# Mutating a nanobody against a DUF2924 domain-containing protein

The target was a DUF2924 domain-containing protein from Alphaproteobacteria.

Target sequence: MRADRDRPITGTRLLREWQGVEQVVTVTADGFEWQGRPYKSLSAIARAITGTRWNGWVFFGLRNHRGRT

Starting nanobody, numbered sequentially along the chain: QVQLVESGGGLVQPGGSLRLSCAASGFAVSSYDMGWFRQDPGKEREFVAALRWDGLVKAYADSVKGRFTISRDNAKNTLYLQMNNPKPEDTAVYYCARNDYHINIVAKPYYDYWGQGTQVTVSS

A model of the two together, with the target as the first chain:
Amino acid sequence: MRADRDRPITGTRLLREWQGVEQVVTVTADGFEWQGRPYKSLSAIARAITGTRWNGWVFFGLRNHRGRT
Amino acid sequence: QVQLVESGGGLVQPGGSLRLSCAASGFAVSSYDMGWFRQDPGKEREFVAALRWDGLVKAYADSVKGRFTISRDNAKNTLYLQMNNPKPEDTAVYYCARNDYHINIVAKPYYDYWGQGTQVTVSS
Repeated sequence: MRADRDRPITGTRLLREWQGVEQVVTVTADGFEWQGRPYKSLSAIARAITGTRWNGWVFFGLRNHRGRT
Repeated sequence: QVQLVESGGGLVQPGGSLRLSCAASGFAVSSYDMGWFRQDPGKEREFVAALRWDGLVKAYADSVKGRFTISRDNAKNTLYLQMNNPKPEDTAVYYCARNDYHINIVAKPYYDYWGQGTQVTVSS
């Protein structure tokens, strides 16, 4: 289910609203970019945004976060 | 029956704007991840934009970021693609699609229902 082929194409913008603020991530060749800084994982970005642990793929809509809706 | 009907396509000048609509029937657009794809003749459909069912998550292809905006109107059960500052390379048939899997909003294989498409031509 989480295969390499499901990774967004480099340059893709992923947007997530959190507490009224829209957060923007760009997929890069080596990882991701958020607020002008590189990150290796979406989970690190989600933690930086929320202050808590998240599955970053779920947070940004690249994996199922509820299972049944 | 699930149905998606795109409209609003046509000829537009570079630097202008155009809004595509996707009228949905047989389901609520707010219950499913929805996306826009486009296709040049002889090529595979390519991802343009997506909106997660909860309205909190969006994604855009590199080629359209900063110029196109996905949105919806739940009361009208309609998905939109606002196309600002179109370029000749945006010329394509645009398709609205519904993702039934809630797994990955940018991945074409997870979109099962497709509209007939609407042609957008950007004059050059």

All structures and binding changes described here were predicted by computation, and none was measured.

## Trial 1: N to Q at position 104

The mutation N to Q at position 104, in the binder's CDR3, ranked worse than the starting design, which remained the incumbent. N104 had hydrogen-bonded to the backbone of the target's D6 and rested against its L62. Glutamine did the same, and the binder's L56 picked up contact with the target's R16, so no lost contact explained the result. Glutamine carries the same amide on a longer arm, which may have fitted this spot less comfortably.

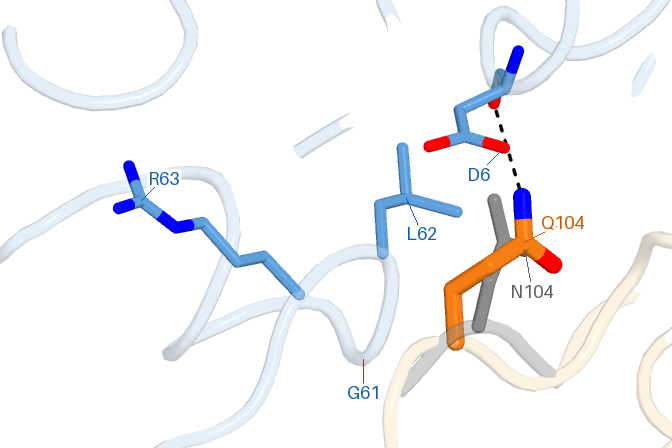
N to Q at position 104, with the old side chain in gray, the new one in orange and the target's D6, G61, L62 and R63 in blue. Each close-up shows one of several predicted models, with close polar atoms joined by dashes; some don't hold up in repeat predictions, and the text doesn't count them.

## Trial 2: P to R at position 109

With P to R at position 109, also in CDR3, the modelled interaction got stronger. Proline had made no lasting contact with the target, whereas arginine formed a salt bridge with the target's helical D6. The gain could have come from that charge pair or from removing proline, whose ring restricts the backbone; this trial could not separate them. The mutation was carried forward in the new incumbent.

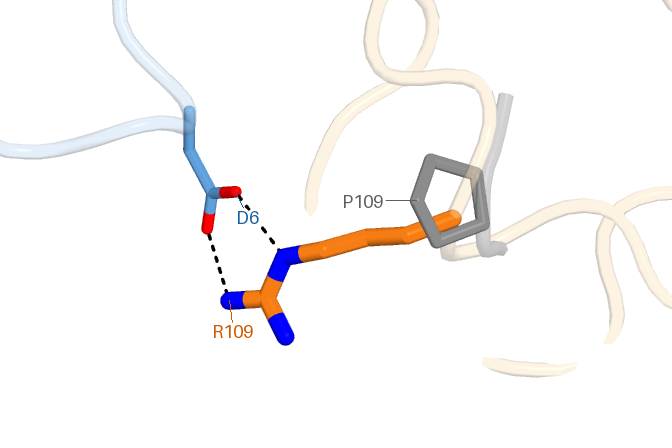
P to R at position 109, shown with the target's D6.

## Trial 3: R to G at position 52

The predicted effect of R to G at position 52, in CDR2, was negative. The binder's R52 had hydrogen-bonded to the backbone of the target's V58, while lying close to the like-charged R16 of the target. Glycine removed both the possible repulsion and the bond. The binder's L56 gained contact with the target's R16, but its I103 lost a backbone hydrogen bond to the target's N64. Arginine apparently contributed more than its awkward charge cost, although glycine may also have loosened the loop.

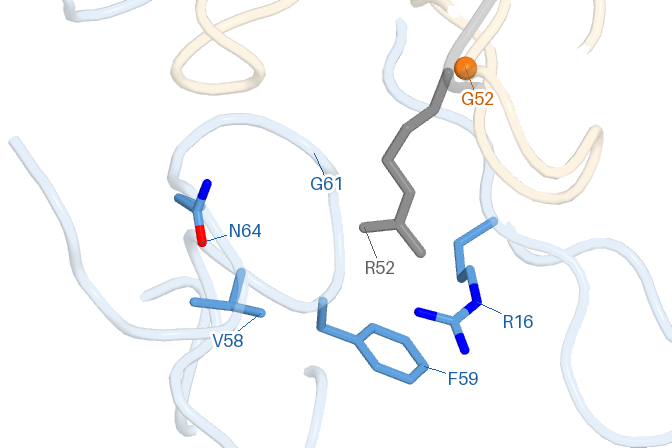
R to G at position 52, shown with the target's R16, V58, F59, G61 and N64.

## Trial 4: V to I at position 57

V to I at position 57, in CDR2, ranked lower than the incumbent. Valine had leaned on the target's F60, and isoleucine extended that contact to the target's R16 and G61. Meanwhile the binder's R52 lost its hydrogen bond to the backbone of the target's V58. The added bulk may have nudged CDR2 out of position, so that touching more of the target brought no benefit.

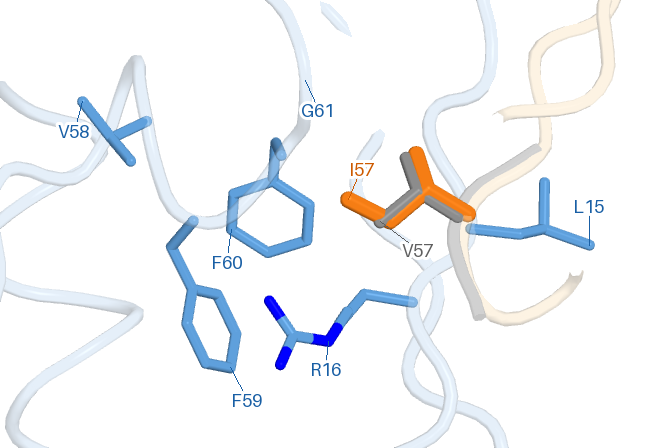
V to I at position 57, shown with the target's L15, R16, V58, F59, F60 and G61.

## Trial 5: N to Q at position 99

N to Q at position 99, in CDR3, was computed to be favorable. Neither side chain made a persistent contact with the target, but the backbone of the binder's nearby Y101 gained a hydrogen bond to the target's N64. The effect was therefore probably indirect, with glutamine helping to shape the loop. This variant became the incumbent, now carrying both Q99 and R109.

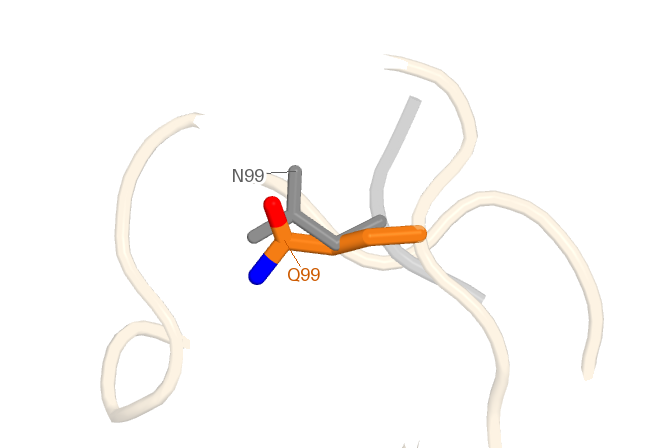
N to Q at position 99, with no target residue near enough to be drawn.

## Trial 6: S to T at position 31

After S to T at position 31, in CDR1, the ranking was essentially unchanged. Serine had not engaged the target, and neither did threonine. An extra methyl group away from the interface presumably had little to act on, and the incumbent kept S31.

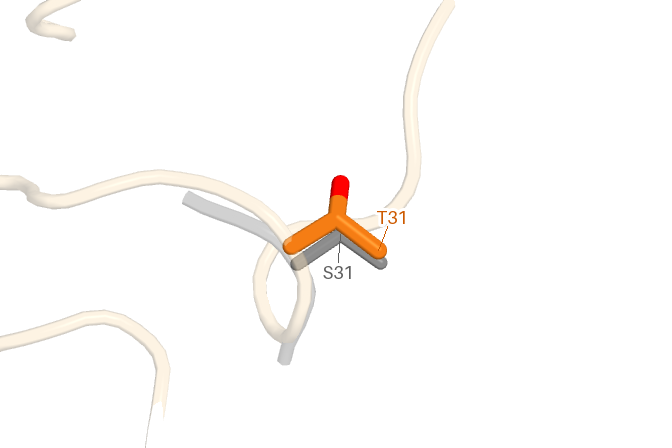
S to T at position 31, where the target lies too far away for any of its residues to appear.

## Trial 7: A to Q at position 59

The mutation A to Q at position 59, in CDR2, ranked far worse. Alanine had only grazed R13 and L14 on a target strand. The glutamine variant could not be placed on the target with confidence, so its contacts could not be interpreted. However, the binder's flanking K58 and Y60 formed backbone hydrogen bonds with that strand in the incumbent, and a larger side chain between them plausibly obstructed the close approach. Alanine was retained.

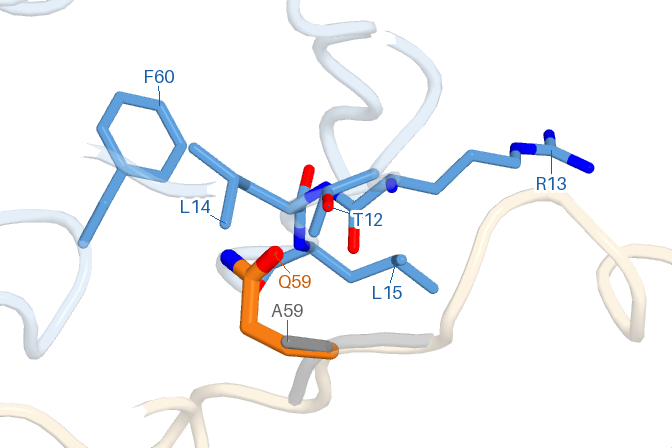
A to Q at position 59, with the variant superimposed on the incumbent's pose beside the target's T12, R13, L14, L15 and F60.

## Trial 8: I to V at position 105

I to V at position 105, in CDR3, left the modelled interaction about as strong as before. Isoleucine had made a backbone-to-backbone hydrogen bond with G61 in a target loop. Valine preserved it and also settled against that glycine. The position seemed to work mainly through its backbone, which either branched side chain could support. The incumbent kept I105.

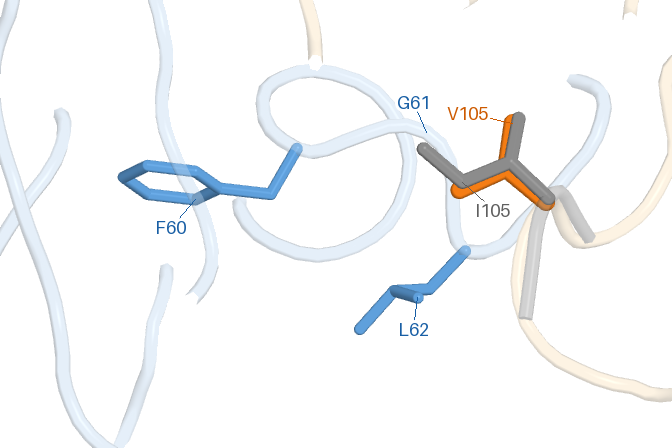
I to V at position 105, shown with the target's F60, G61 and L62.

## Trial 9: V to A at position 57

The predicted effect of V to A at position 57 was neutral, and valine stayed. In place of valine's packing against the target's F60, alanine lightly brushed the target's L15, R16, F59, F60 and G61. Elsewhere, the binder's R52 gained a hydrogen bond to the backbone of the target's F59, while its L56 and I105 came against the target's R16 and G61, respectively. These adjustments may have offset the reduced packing. Taken with the isoleucine result, this suggested a site that tolerated shrinking better than growing.

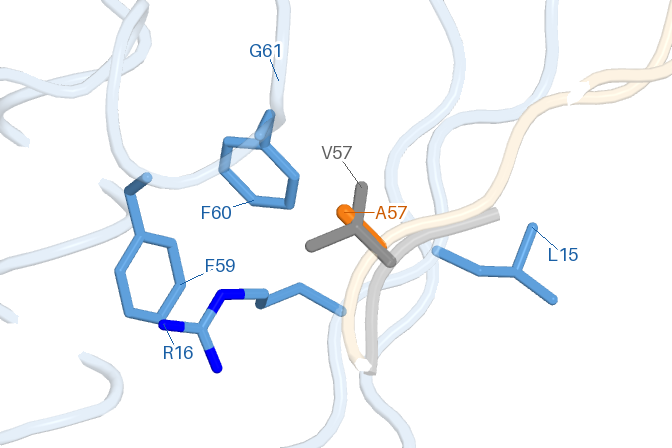
V to A at position 57, shown with the target's L15, R16, F59, F60 and G61.

## Trial 10: A to I at position 59

With A to I at position 59, the modelled interaction got much weaker. Where alanine had just reached the target's R13 and L14, isoleucine pressed against its L14 and L62. The binder's L56 and V57 gained contact with the target's R16, and its K65 hydrogen-bonded to the backbone of the target's G11. In CDR3, however, Y101 lost its bond to the target's N64 and V106 lost contact with the target's P8.

A hydrophobic side chain beside leucines looked chemically suitable, yet it may have wedged the partners into a poorer arrangement. Because polar glutamine and nonpolar isoleucine both ranked far below alanine, size was the likelier problem.

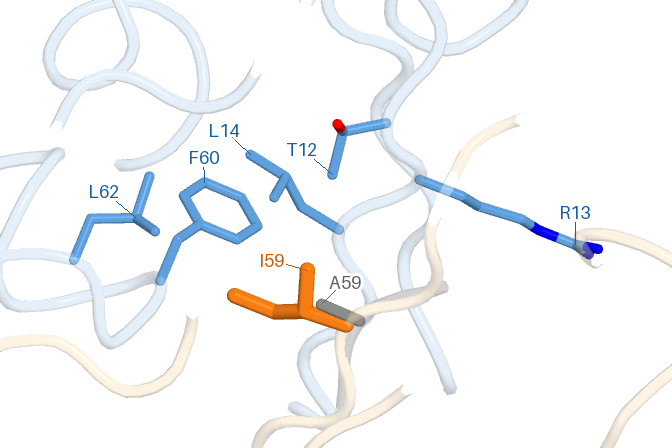
A to I at position 59, shown with the target's T12, R13, L14, F60 and L62.

## Trial 11: R to K at position 109

R to K at position 109 ranked about level with the incumbent. There, arginine formed its salt bridge with the target's D6 and also lay against the target's R5, a like charge. Lysine kept the salt bridge and dropped the R5 contact, giving up some packing along with some possible repulsion. Either basic residue appeared to serve, and R109 remained.

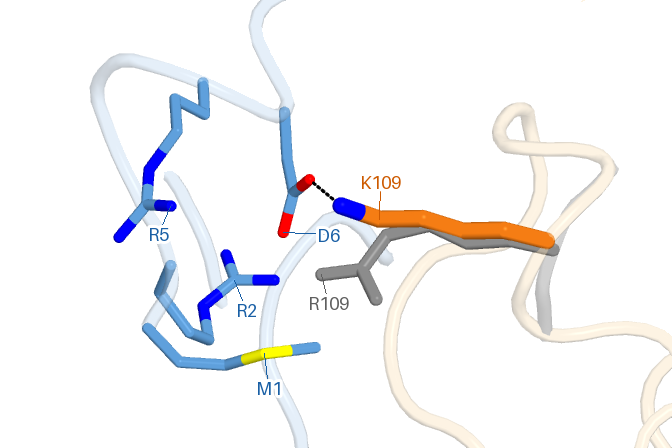
R to K at position 109, shown with the target's M1, R2, R5 and D6.

## Trial 12: I to E at position 103

I to E at position 103, in CDR3, was computed to be unfavorable. The backbone of I103 had hydrogen-bonded to the backbones of the target's R63 and N64. Glutamate kept the bond to R63, lost the one to N64 and formed a salt bridge with the target's R2, to which the binder's Y110 also gained a hydrogen bond. A charge pair with a probably mobile residue near the chain's end seemed a poor exchange for backbone pairing. The incumbent kept isoleucine.

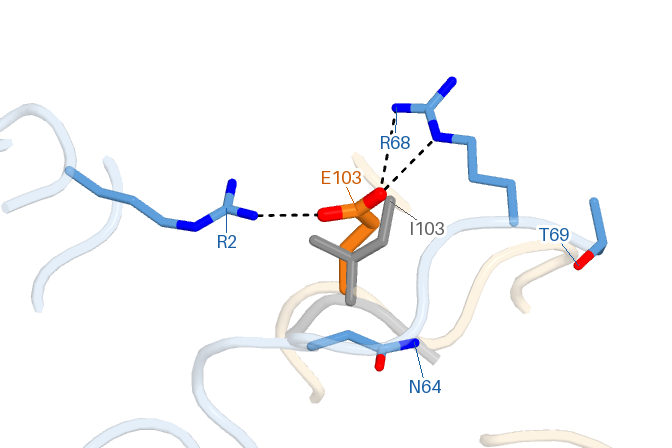
I to E at position 103, shown with the target's R2, N64, R68 and T69.

## Trial 13: K to Q at position 58

The mutation K to Q at position 58, in CDR2, ranked lower. Lysine had combined a backbone hydrogen bond to the target's L15 with a salt bridge to its E22. Glutamine maintained the backbone bond and lay against L15, and the binder's V57 gained contact with the target's R16. The salt bridge was gone, however, and the added packing apparently did not make up for the missing charge. K58 was retained.

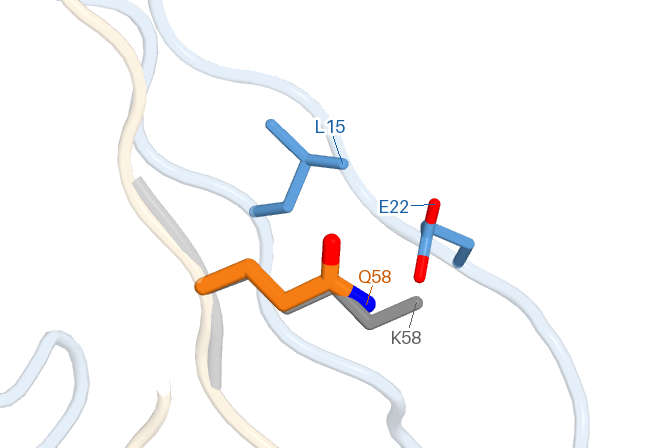
K to Q at position 58, shown with the target's L15 and E22.

## Trial 14: Y to D at position 110

For Y to D at position 110, in CDR3, the predicted effect was negative. Tyrosine had both hydrogen-bonded to the target's D6 and packed against it. Aspartate gave up these contacts and formed a salt bridge with the target's R2, while placing its own negative charge near D6. Lost contact and repulsion probably both contributed. As at position 103, pairing with R2 brought no net gain, and the incumbent stood.

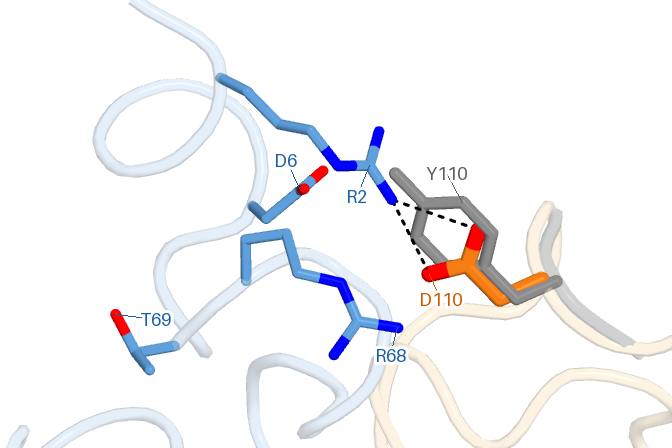
Y to D at position 110, shown with the target's R2, D6, R68 and T69.

## Trial 15: N to M at position 104

N to M at position 104 ranked much lower than the incumbent. By this stage, N104 hydrogen-bonded to the backbones of the target's D6 and L62 and also packed against L62. The methionine variant yielded no reliable bound arrangement. Methionine is longer and has no amide, so it presumably could not link these separate stretches of the target. Together with the milder setback for glutamine, this suggested that both length and polarity mattered.

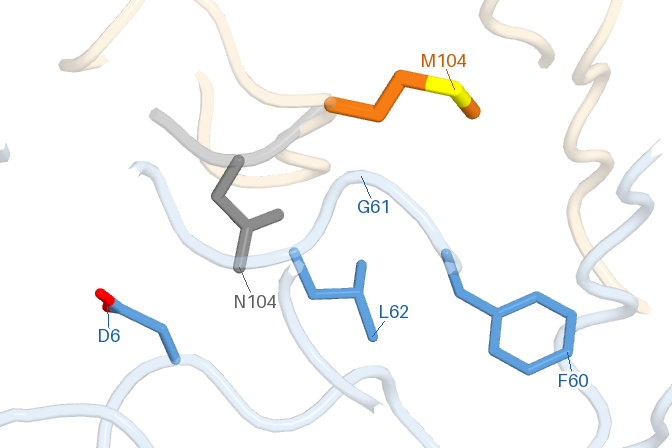
N to M at position 104, with the variant overlaid on the incumbent's pose beside the target's D6, F60, G61 and L62.

## Trial 16: R to Y at position 109

R to Y at position 109 made no appreciable difference to the ranking, so arginine stayed. Tyrosine held no stable contact with the target, giving up the salt bridge to its D6 and the contact with its R5. The binder's K58 also lost its salt bridge to the target's E22.

The contacts did not explain why these losses cost so little, and the result cautioned against relying on any single salt bridge as an explanation. Since arginine, lysine and tyrosine ranked alike, the gain in trial 2 may have owed more to removing proline than to adding charge.

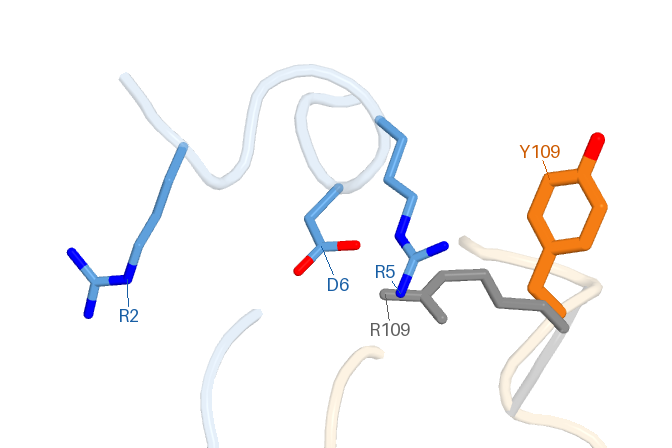
R to Y at position 109, shown with the target's R2, R5 and D6.

## The final design

The best design overall was the incumbent from trial 5, which combined P to R at position 109 with N to Q at position 99. It ranked far better than the starting nanobody, and its interface was predicted with confidence.

Final sequence: QVQLVESGGGLVQPGGSLRLSCAASGFAVSSYDMGWFRQDPGKEREFVAALRWDGLVKAYADSVKGRFTISRDNAKNTLYLQMNNPKPEDTAVYYCARQDYHINIVAKRYYDYWGQGTQVTVSS

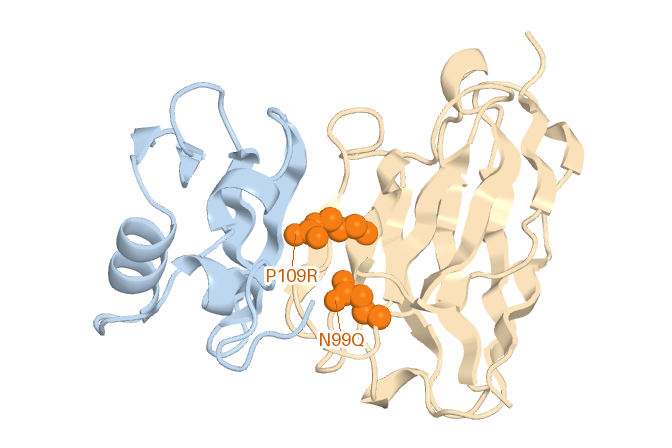
The whole final complex, with the target in pale blue, the binder in pale orange and the side chains that differ from the start as orange spheres.

## What the predictions favored for this target

The modelled interface relied heavily on backbone pairing. The binder's L56, K58 and Y60 ran along the target's strand at E17, L15 and R13, while its I103 and I105 paired with the target's loop at R63, N64 and G61. The binder's V106 covered the target's P8 and L62, and its framework residues D62 and K65 rested on the target's G11 and R13.

In CDR2, the predictions favored a small alanine at position 59, nothing larger than valine at 57, lysine at 58 facing the target's E22, and arginine at 52 reaching the backbone of the target's V58. In CDR3, they favored asparagine's short amide at 104, isoleucine over glutamate at 103, and tyrosine at 110 against the target's D6. Glutamine was preferred at 99, probably for loop shape. Position 105 accepted isoleucine or valine, and 109 accepted arginine, lysine or tyrosine, with proline the less favored choice.

The predictions argued most strongly against bulk at position 59 and a long nonpolar side chain at 104. They also disfavored acidic residues that reached the target's R2 at the expense of existing hydrogen bonds.